Target, an SMI1/KNR4 family protein from Photobacterium damselae: MKLMNLDEIQKGLDEEFLPLEPILEGFRLKEPGLESDILDKLAVRISVLFPSDFRQIISKYDFGNFTIGPIVFCATGDYVEEIVECNESVTWWGKGLKPANLIMIANSDPYAIILDVNSGEVLTIDPEFGASKAITVASSFDAFIRGIGSIFLLRNNSDNKEALAEFVKNAVGSHDKNFWSFLAN

Starting design, a 70-residue minibinder: MSDEELEKALKKARELAKSLPKARLRQIAKEFRKFKGKSAHFLASFAEFLKEFLGYTEEEAKEAVEEIAD

The predicted pose of the binder on its target:
């Protein structure tokens, strides 16, 4: 088993969902993504410096209407405003001030999907248990995207979904097997 | 879209429905309602989708399928 790269994931999603549009819209990685000046303005608005892999991926692919399995990046067409709103409302953070380096980039009920812009890690936070229970689910955004894409596209042909989840968990540097088992099933 | 294509899309939507947030399922249901479905099988299946995954009452589901019937 190996993690699919983003090209392979894009092709797999196109094969599965292109024939079902427009009804099942928002399930493919379309091009292009955000221009670099728009990303720079976003970084200023929320006072962060994005990791280079995050910048590269959301510049290449349009996350403004993208859902994969239970993970929703955005459904409105405007990922910039989605990020700003999720990080202004801060309904997913517990008491106290949200750390400036933790940016919500997607959600999967009940989890907030968080990018730590300092470490590059992706974390999950369950608002019911608060930020003290934040768990690393990938070592980078690139690893996270490849992990969720691989699990989604491979799970239907897998004889052992738990082995797939364990493989992906290890391949992406996750500390939490439950998250990847949840995605595989 | 043809009735065959609508039925294929509905089958896929049901497969995804276990993992999708309800907001996303509501958007998918909204897209289905933009198309006229002529098949009694599709209309019955769509009504069951609305009830099962979106909590529609029998009457709400009946109204939704009547809006898209030819």
């Amino acid at each position: 088993m190996k993690l699919m790269n983003l090209d392979e994931i894009q092709k797999g999603l196109d094969e599965e969902f292109l024939p079902l549009e427009p009804i099942l819209e928002g399930f493919r990685l379309k091009e292009p993504g955000l221009e670099s000046d728009i990303l720079d303005k976003l970084a200023v608005r929320i006072s962060v410096l994005f990791p280079s892999d995050f910048r590269q991926i959301i510049s290449k692919y349009d996350f403004g209407n993208f859902t994969i399995g239970p993970i929703v990046f955005c459904a409105t067409g405007d990922y910039v405003e989605e990020i700003v709103e999720c990080n202004e409302s801060v309904t997913w953070w517990g008491k106290g001030l949200k750390p400036a380096n933790l940016i919500m980039i997607a959600n999967s009920d009940p989890y907030a999907i968080i990018l730590d812009v300092n470490s590059g890690e992706v974390l999950t936070i369950d608002p019911e248990f608060g930020a003290s229970k934040a768990i690393t689910v990938a070592s980078s955004f690139d690893a996270f995207i490849r992990g969720i894409g691989s699990i989604f596209l491979l799970r239907n042909n897998s004889d052992n979904k738990e082995a797939l989840a364990e493989f992906v968990k290890n391949a992406v540097g996750s500390h939490d097997k439950n998250f990847w088992s949840f995605l595989a099933n | 879209m043809s009735d065959e294509e609508l039925e294929k899309a509905l089958k896929k939507a049901r497969e995804l429905a276990k993992s999708l947030p309800k907001a996303r399922l509501r958007q998918i249901a909204k897209e289905f309602r933009k198309f006229k479905g002529k098949s009694a099988h599709f209309l019955a299946s769509f009504a069951e989708f609305l009830k099962e995954f979106l909590g529609y009452t029998e009457e709400e589901a009946k109204e939704a399928v009547e809006e898209i019937a030819d």

The site centred on a hydrophobic stretch of the target comprising Phe17, Leu20, Pro22, Ile23, Leu24 and Phe27, flanked by acidic Glu16 and Glu25 and extending to Pro70, Val72 and Phe152. The binder met it mainly with its first two helices and adjoining loops. All structures, and all judgements of whether binding rose, fell or held, were computed rather than measured.

The first candidate, Glu5Thr/Glu31Arg, was expected to improve binding. Thr5 grazed target Pro19 and Leu20, where the glutamate had made no steady contact, and Arg31 lay against target Ile23 as its predecessor had. Removing negative charge near an acidic surface may have helped, although neither edit was tested alone. This became the working design.

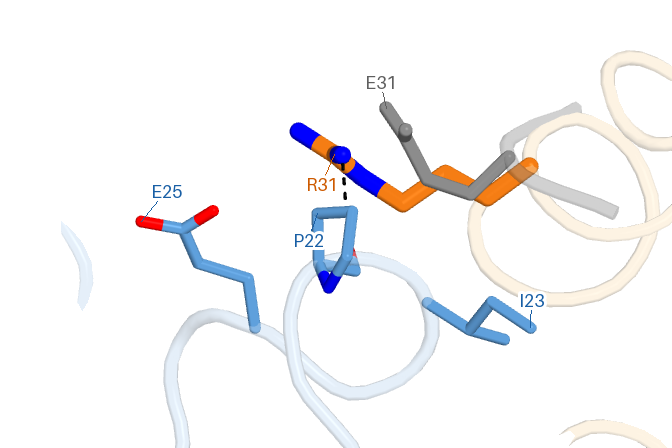
Glu31Arg beside target Pro22, Ile23 and Glu25, with the old side chain gray, the new one orange and target residues blue. The close-ups each come from a single predicted structure, whose polar contacts are dashed; the text counts only contacts that most of the models share.

According to the prediction, the Phe35Met variant bound about as well as the working design. Methionine covered target Pro22 and Ile23 as the ring had, suggesting that this loop position did not need an aromatic residue. Binder Arg24 lost a hydrogen bond to target Thr67, and the edit was not kept.

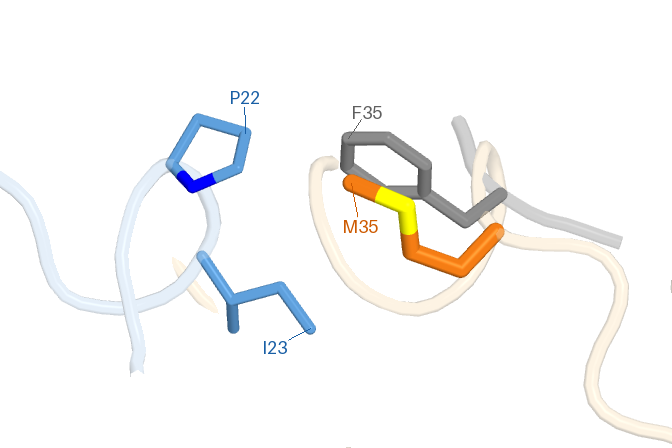
Phe35Met with target Pro22 and Ile23.

The predicted affinity of Leu6Phe/Lys12Ala came out even with the working design. In the first helix, Phe6 made fuller contact with target Ile23, while Ala12 gave up the lysine's salt bridge to target Glu16 and most of its contact with Phe17, Leu20 and Leu24. Gains, including a salt bridge from binder Arg31 to target Glu25, may have offset the losses. Neither edit was retained.

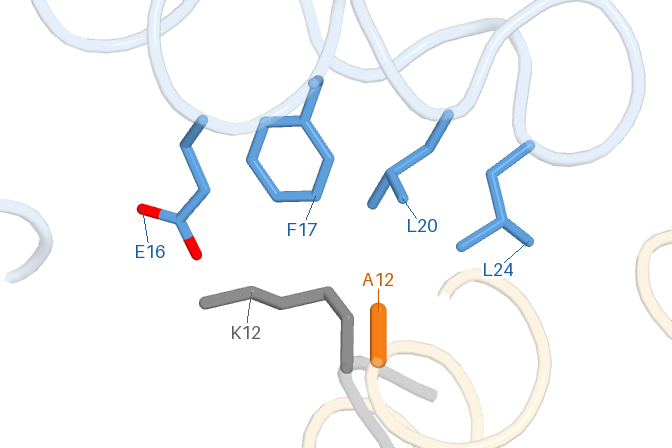
Lys12Ala with target Glu16, Phe17, Leu20 and Leu24.

Pro21Leu was expected to weaken binding, and was dropped. Leucine, in the loop between the first two helices, kept the contact with target Val72 and also reached Asp109. A nonpolar group gains little beside a carboxylate, and the loop may have missed the rigidity of proline.

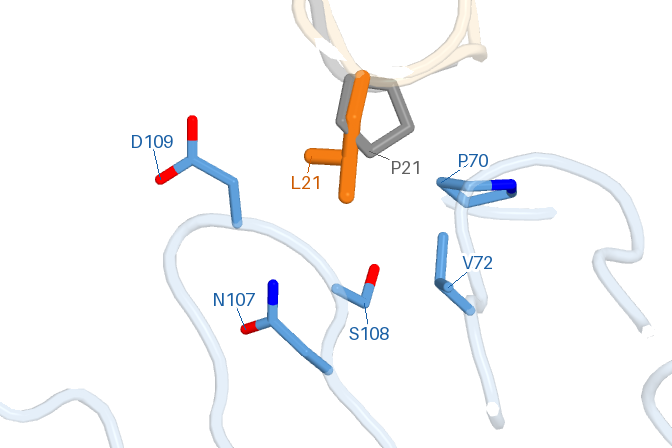
Pro21Leu with target Pro70, Val72, Asn107, Ser108 and Asp109.

The Ser19Trp variant was predicted to bind better than the working design. At the end of the first helix, serine had reached only target Pro70, whereas tryptophan lay against Gly69, Pro70, Phe152 and Arg155. The broad indole probably buried surface that serine left open. Binder Lys18 also gained a hydrogen bond to the backbone of target Asn185, although contacts with target Val72 and Phe27 were lost elsewhere. Trp19 was carried forward.

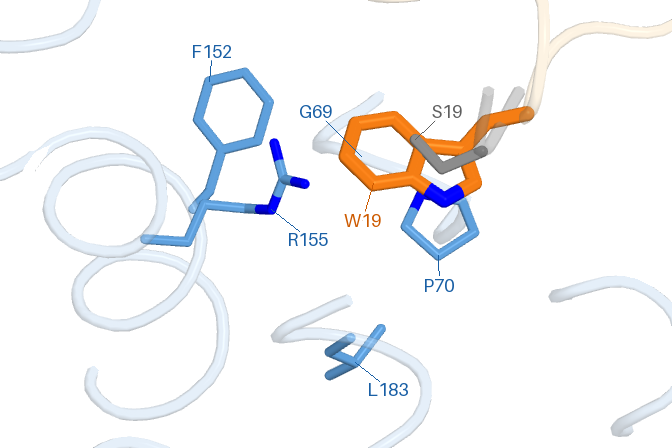
Ser19Trp with target Gly69, Pro70, Phe152, Arg155 and Leu183.

Set against the new working design, Asp3Glu/Phe35Arg/Asp70Ser came out level in predicted affinity and was not adopted. Positions 3 and 70 had no steady target contact before or after. Arg35 still rested on target Pro22 and Ile23, presumably through its aliphatic stem.

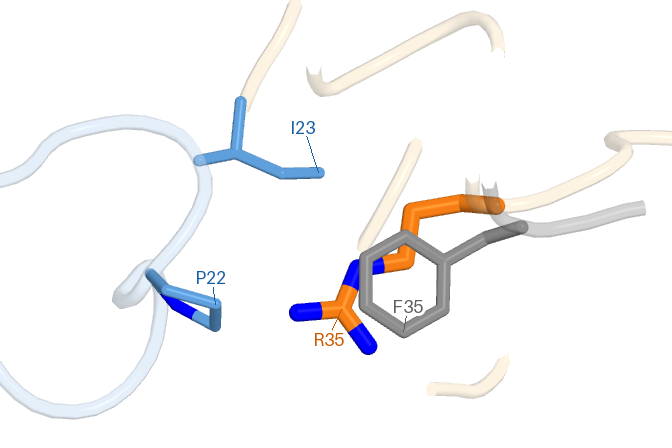
Phe35Arg with target Pro22 and Ile23.

Phe32Trp was expected to weaken binding greatly, and was rejected. In the second helix, tryptophan kept the contact with target Ile23 and added a hydrogen bond to its backbone. However, binder Arg31 lost both its packing and its backbone hydrogen bond at Ile23, and binder Lys18 lost its bond to target Asn185. The larger ring seems to have shifted the binder, at a cost that new contacts along the first helix did not repay.

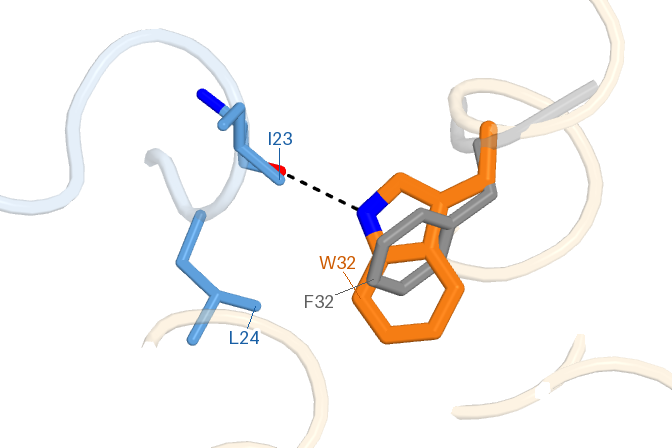
Phe32Trp with target Ile23 and Leu24, the old binder laid onto the new pose.

According to the prediction, Ala69Gly bound no differently from the working design. Neither residue at this position near the binder's C-terminus made steady contact with the target, and alanine was retained.

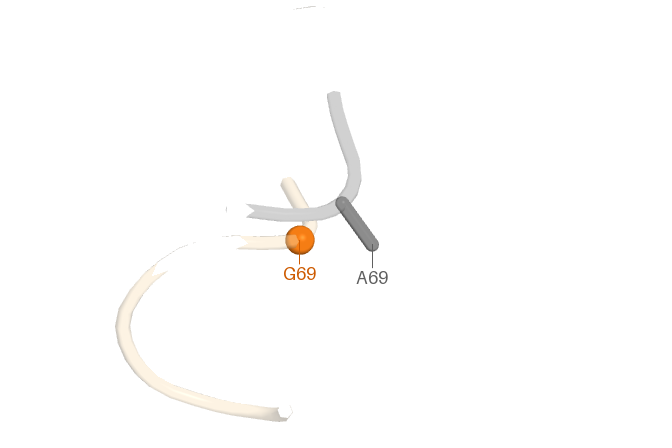
Ala69Gly, with no target residue close enough to be drawn.

The computed affinity of Arg33Lys came out even. Although next to Phe32 in the second helix, this position did not engage the target with either basic side chain. The edit was not kept.

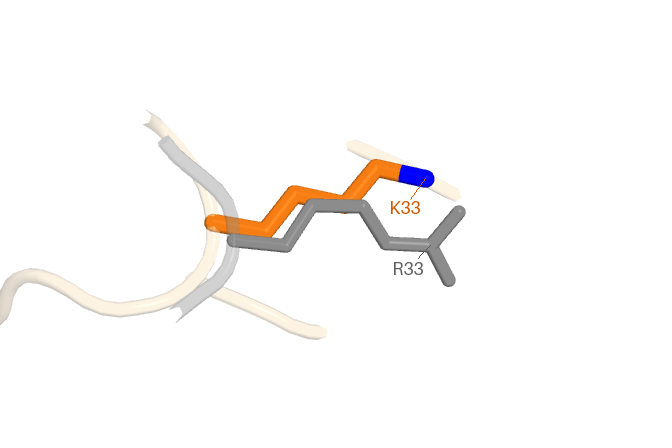
Arg33Lys, with no target residue near enough to be drawn.

Met1Glu/Leu6Phe/Lys12Ala was expected to weaken binding, and was set aside. Phe6 again met target Ile23 and Ala12 again lost the salt bridge to Glu16. In addition, Glu1 only brushed Ile23, where methionine had packed, and binder Arg31 lost its hydrogen bond to that residue's backbone. A charge is a poor partner for isoleucine, but the earlier, neutral result for Leu6Phe/Lys12Ala predated Trp19, so Met1Glu could not be singled out.

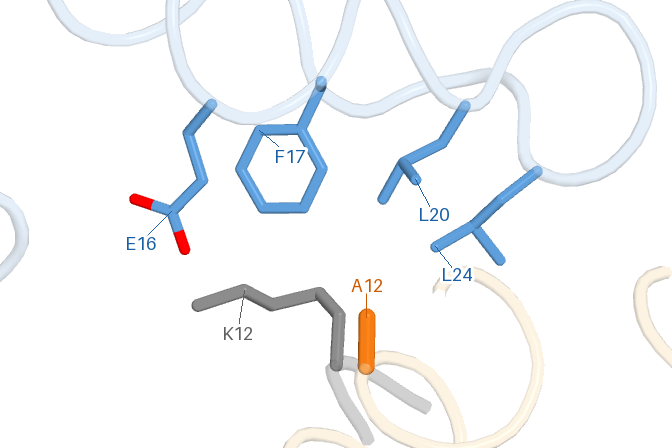
Lys12Ala with target Glu16, Phe17, Leu20 and Leu24.

The Arg24Gln/Gly37Val/Ala47Lys variant was predicted to bind better and became the working design. In the second helix, Gln24 kept the arginine's hydrogen bond to target Thr67 but not its contact with Phe27, while binder Pro21 regained target Val72. Val37 in a loop and Lys47 in the third helix had no steady target contact, so any contribution from them was presumably indirect. The contacts did not clearly explain the gain, and no edit was isolated.

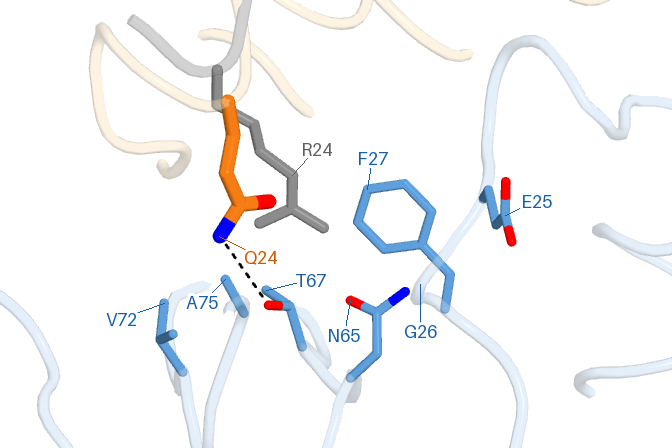
Arg24Gln with target Glu25, Gly26, Phe27, Asn65, Thr67, Val72 and Ala75.

The predicted affinity of Arg31Lys/Phe32Arg/Phe35Tyr came out far behind, and the edits were discarded. All three positions still touched target Ile23. Lys31 hydrogen-bonded to the backbone of target Pro22 instead of Ile23 and formed a salt bridge with Glu25. Placing a charge at position 32 against a hydrophobic side chain was a plausible cause, particularly as position 35 had tolerated other residues, but this remained an inference.

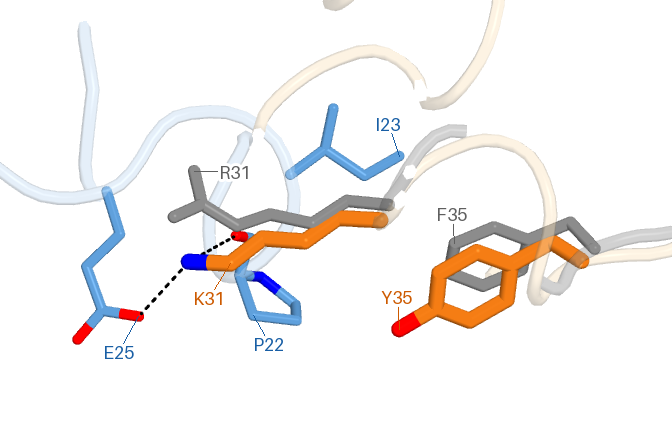
Arg31Lys and Phe35Tyr with target Pro22, Ile23 and Glu25.

Lys12Glu was expected to leave binding essentially as it was. Glutamate kept the contacts with target Glu16, Phe17, Leu20 and Leu24. It now faced a like charge at Glu16 but formed a salt bridge with target Arg155, and binder Lys18 no longer sat close to that arginine. With partners of both signs in reach, this position apparently accepted either charge. Lys12 stayed.

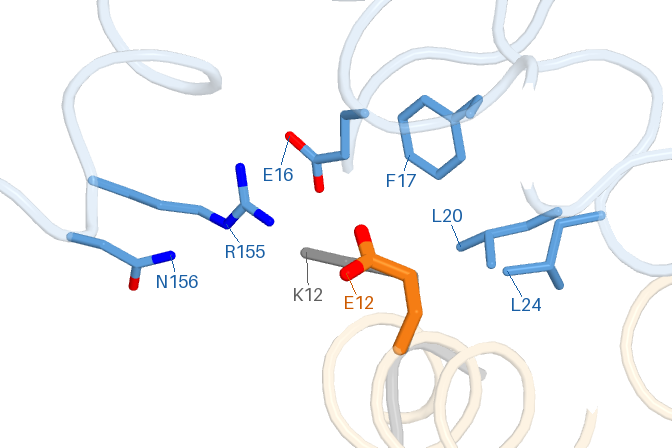
Lys12Glu with target Glu16, Phe17, Leu20, Leu24, Arg155 and Asn156.

According to the prediction, Ala9Pro/Ala13Phe/Ile28Lys bound far worse than the working design, and it was not kept. Pro9 retained the contacts with target Leu20 and Ile23, and Phe13 pressed on Leu24, which alanine had only grazed. Lys28 left Leu24 for target Phe27 and a hydrogen bond to the backbone of Glu25. Meanwhile binder Trp19 lost target Phe152, and Arg31 moved its hydrogen bond from target Ile23 to Pro22. A proline within a helix, added bulk and a charge on the hydrophobic face could each have disturbed the fit.

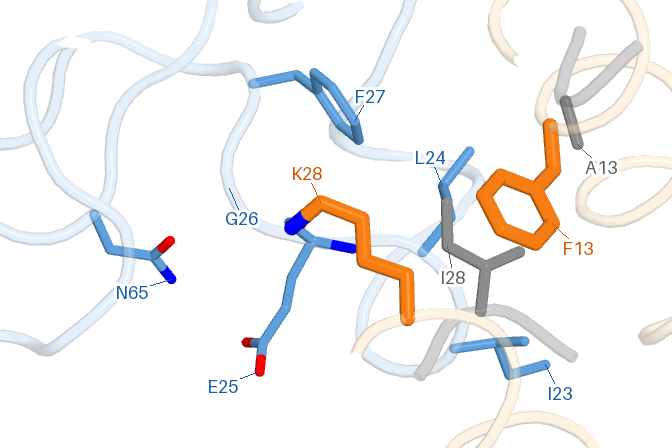
Ile28Lys and Ala13Phe with target Ile23, Leu24, Glu25, Gly26, Phe27 and Asn65.

Lys18Leu/Gln24Ser/Asp70Ser came out behind in predicted affinity and was not adopted. Leu18 shed an unfavorable approach to target Arg155 but could not make the hydrogen bond to the Asn185 backbone, and Ser24 seemed too short to reach target Thr67. Position 70 remained out of contact, so the lost hydrogen bonds were the likelier cause.

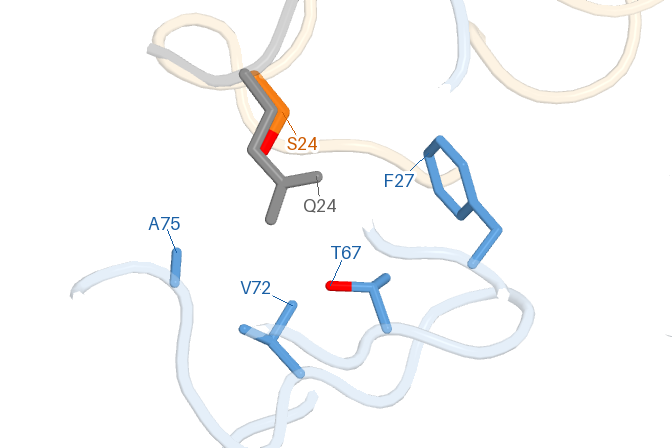
Gln24Ser with target Phe27, Thr67, Val72 and Ala75.

The best design overall was Glu5Thr/Ser19Trp/Arg24Gln/Glu31Arg/Gly37Val/Ala47Lys. It was predicted to bind far better than the starting design, through a confidently modelled interface.

Final design: MSDETLEKALKKARELAKWLPKAQLRQIAKRFRKFKVKSAHFLASFKEFLKEFLGYTEEEAKEAVEEIAD

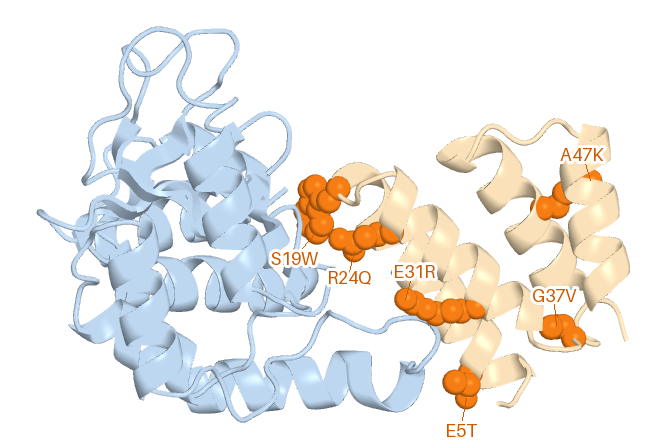
The final complex, with the target pale blue, the binder pale orange and side chains that differ from the start as orange spheres.

Taken together, the predictions favored largely nonpolar cover for the target's hydrophobic stretch. Binder Met1, Ala9, Arg31, Phe32 and Phe35 surrounded target Ile23, Ile28 met Leu24, Leu16 contacted Phe17, Phe27 and Phe152, and binder Leu20 lay on Phe27. The clearest single gain came from a large aromatic residue at binder position 19, against target Gly69, Pro70, Phe152 and Arg155. Phenylalanine was preferred at position 32 and proline at 21. The favored design also had long polar side chains at 18, 24 and 31, hydrogen-bonding to target Asn185, Thr67 and Ile23, respectively. Position 12 accepted lysine or glutamate, position 35 accepted other long side chains, and the edits tried at 3, 33 and 69 made little difference.

The predictions argued against tryptophan at position 32 and leucine at 21. Less certainly, because these edits came in combinations, they disfavored charges at 1, 28 and 32, proline at 9, bulk at 13, and loss of the hydrogen-bonding side chains at 18 and 24.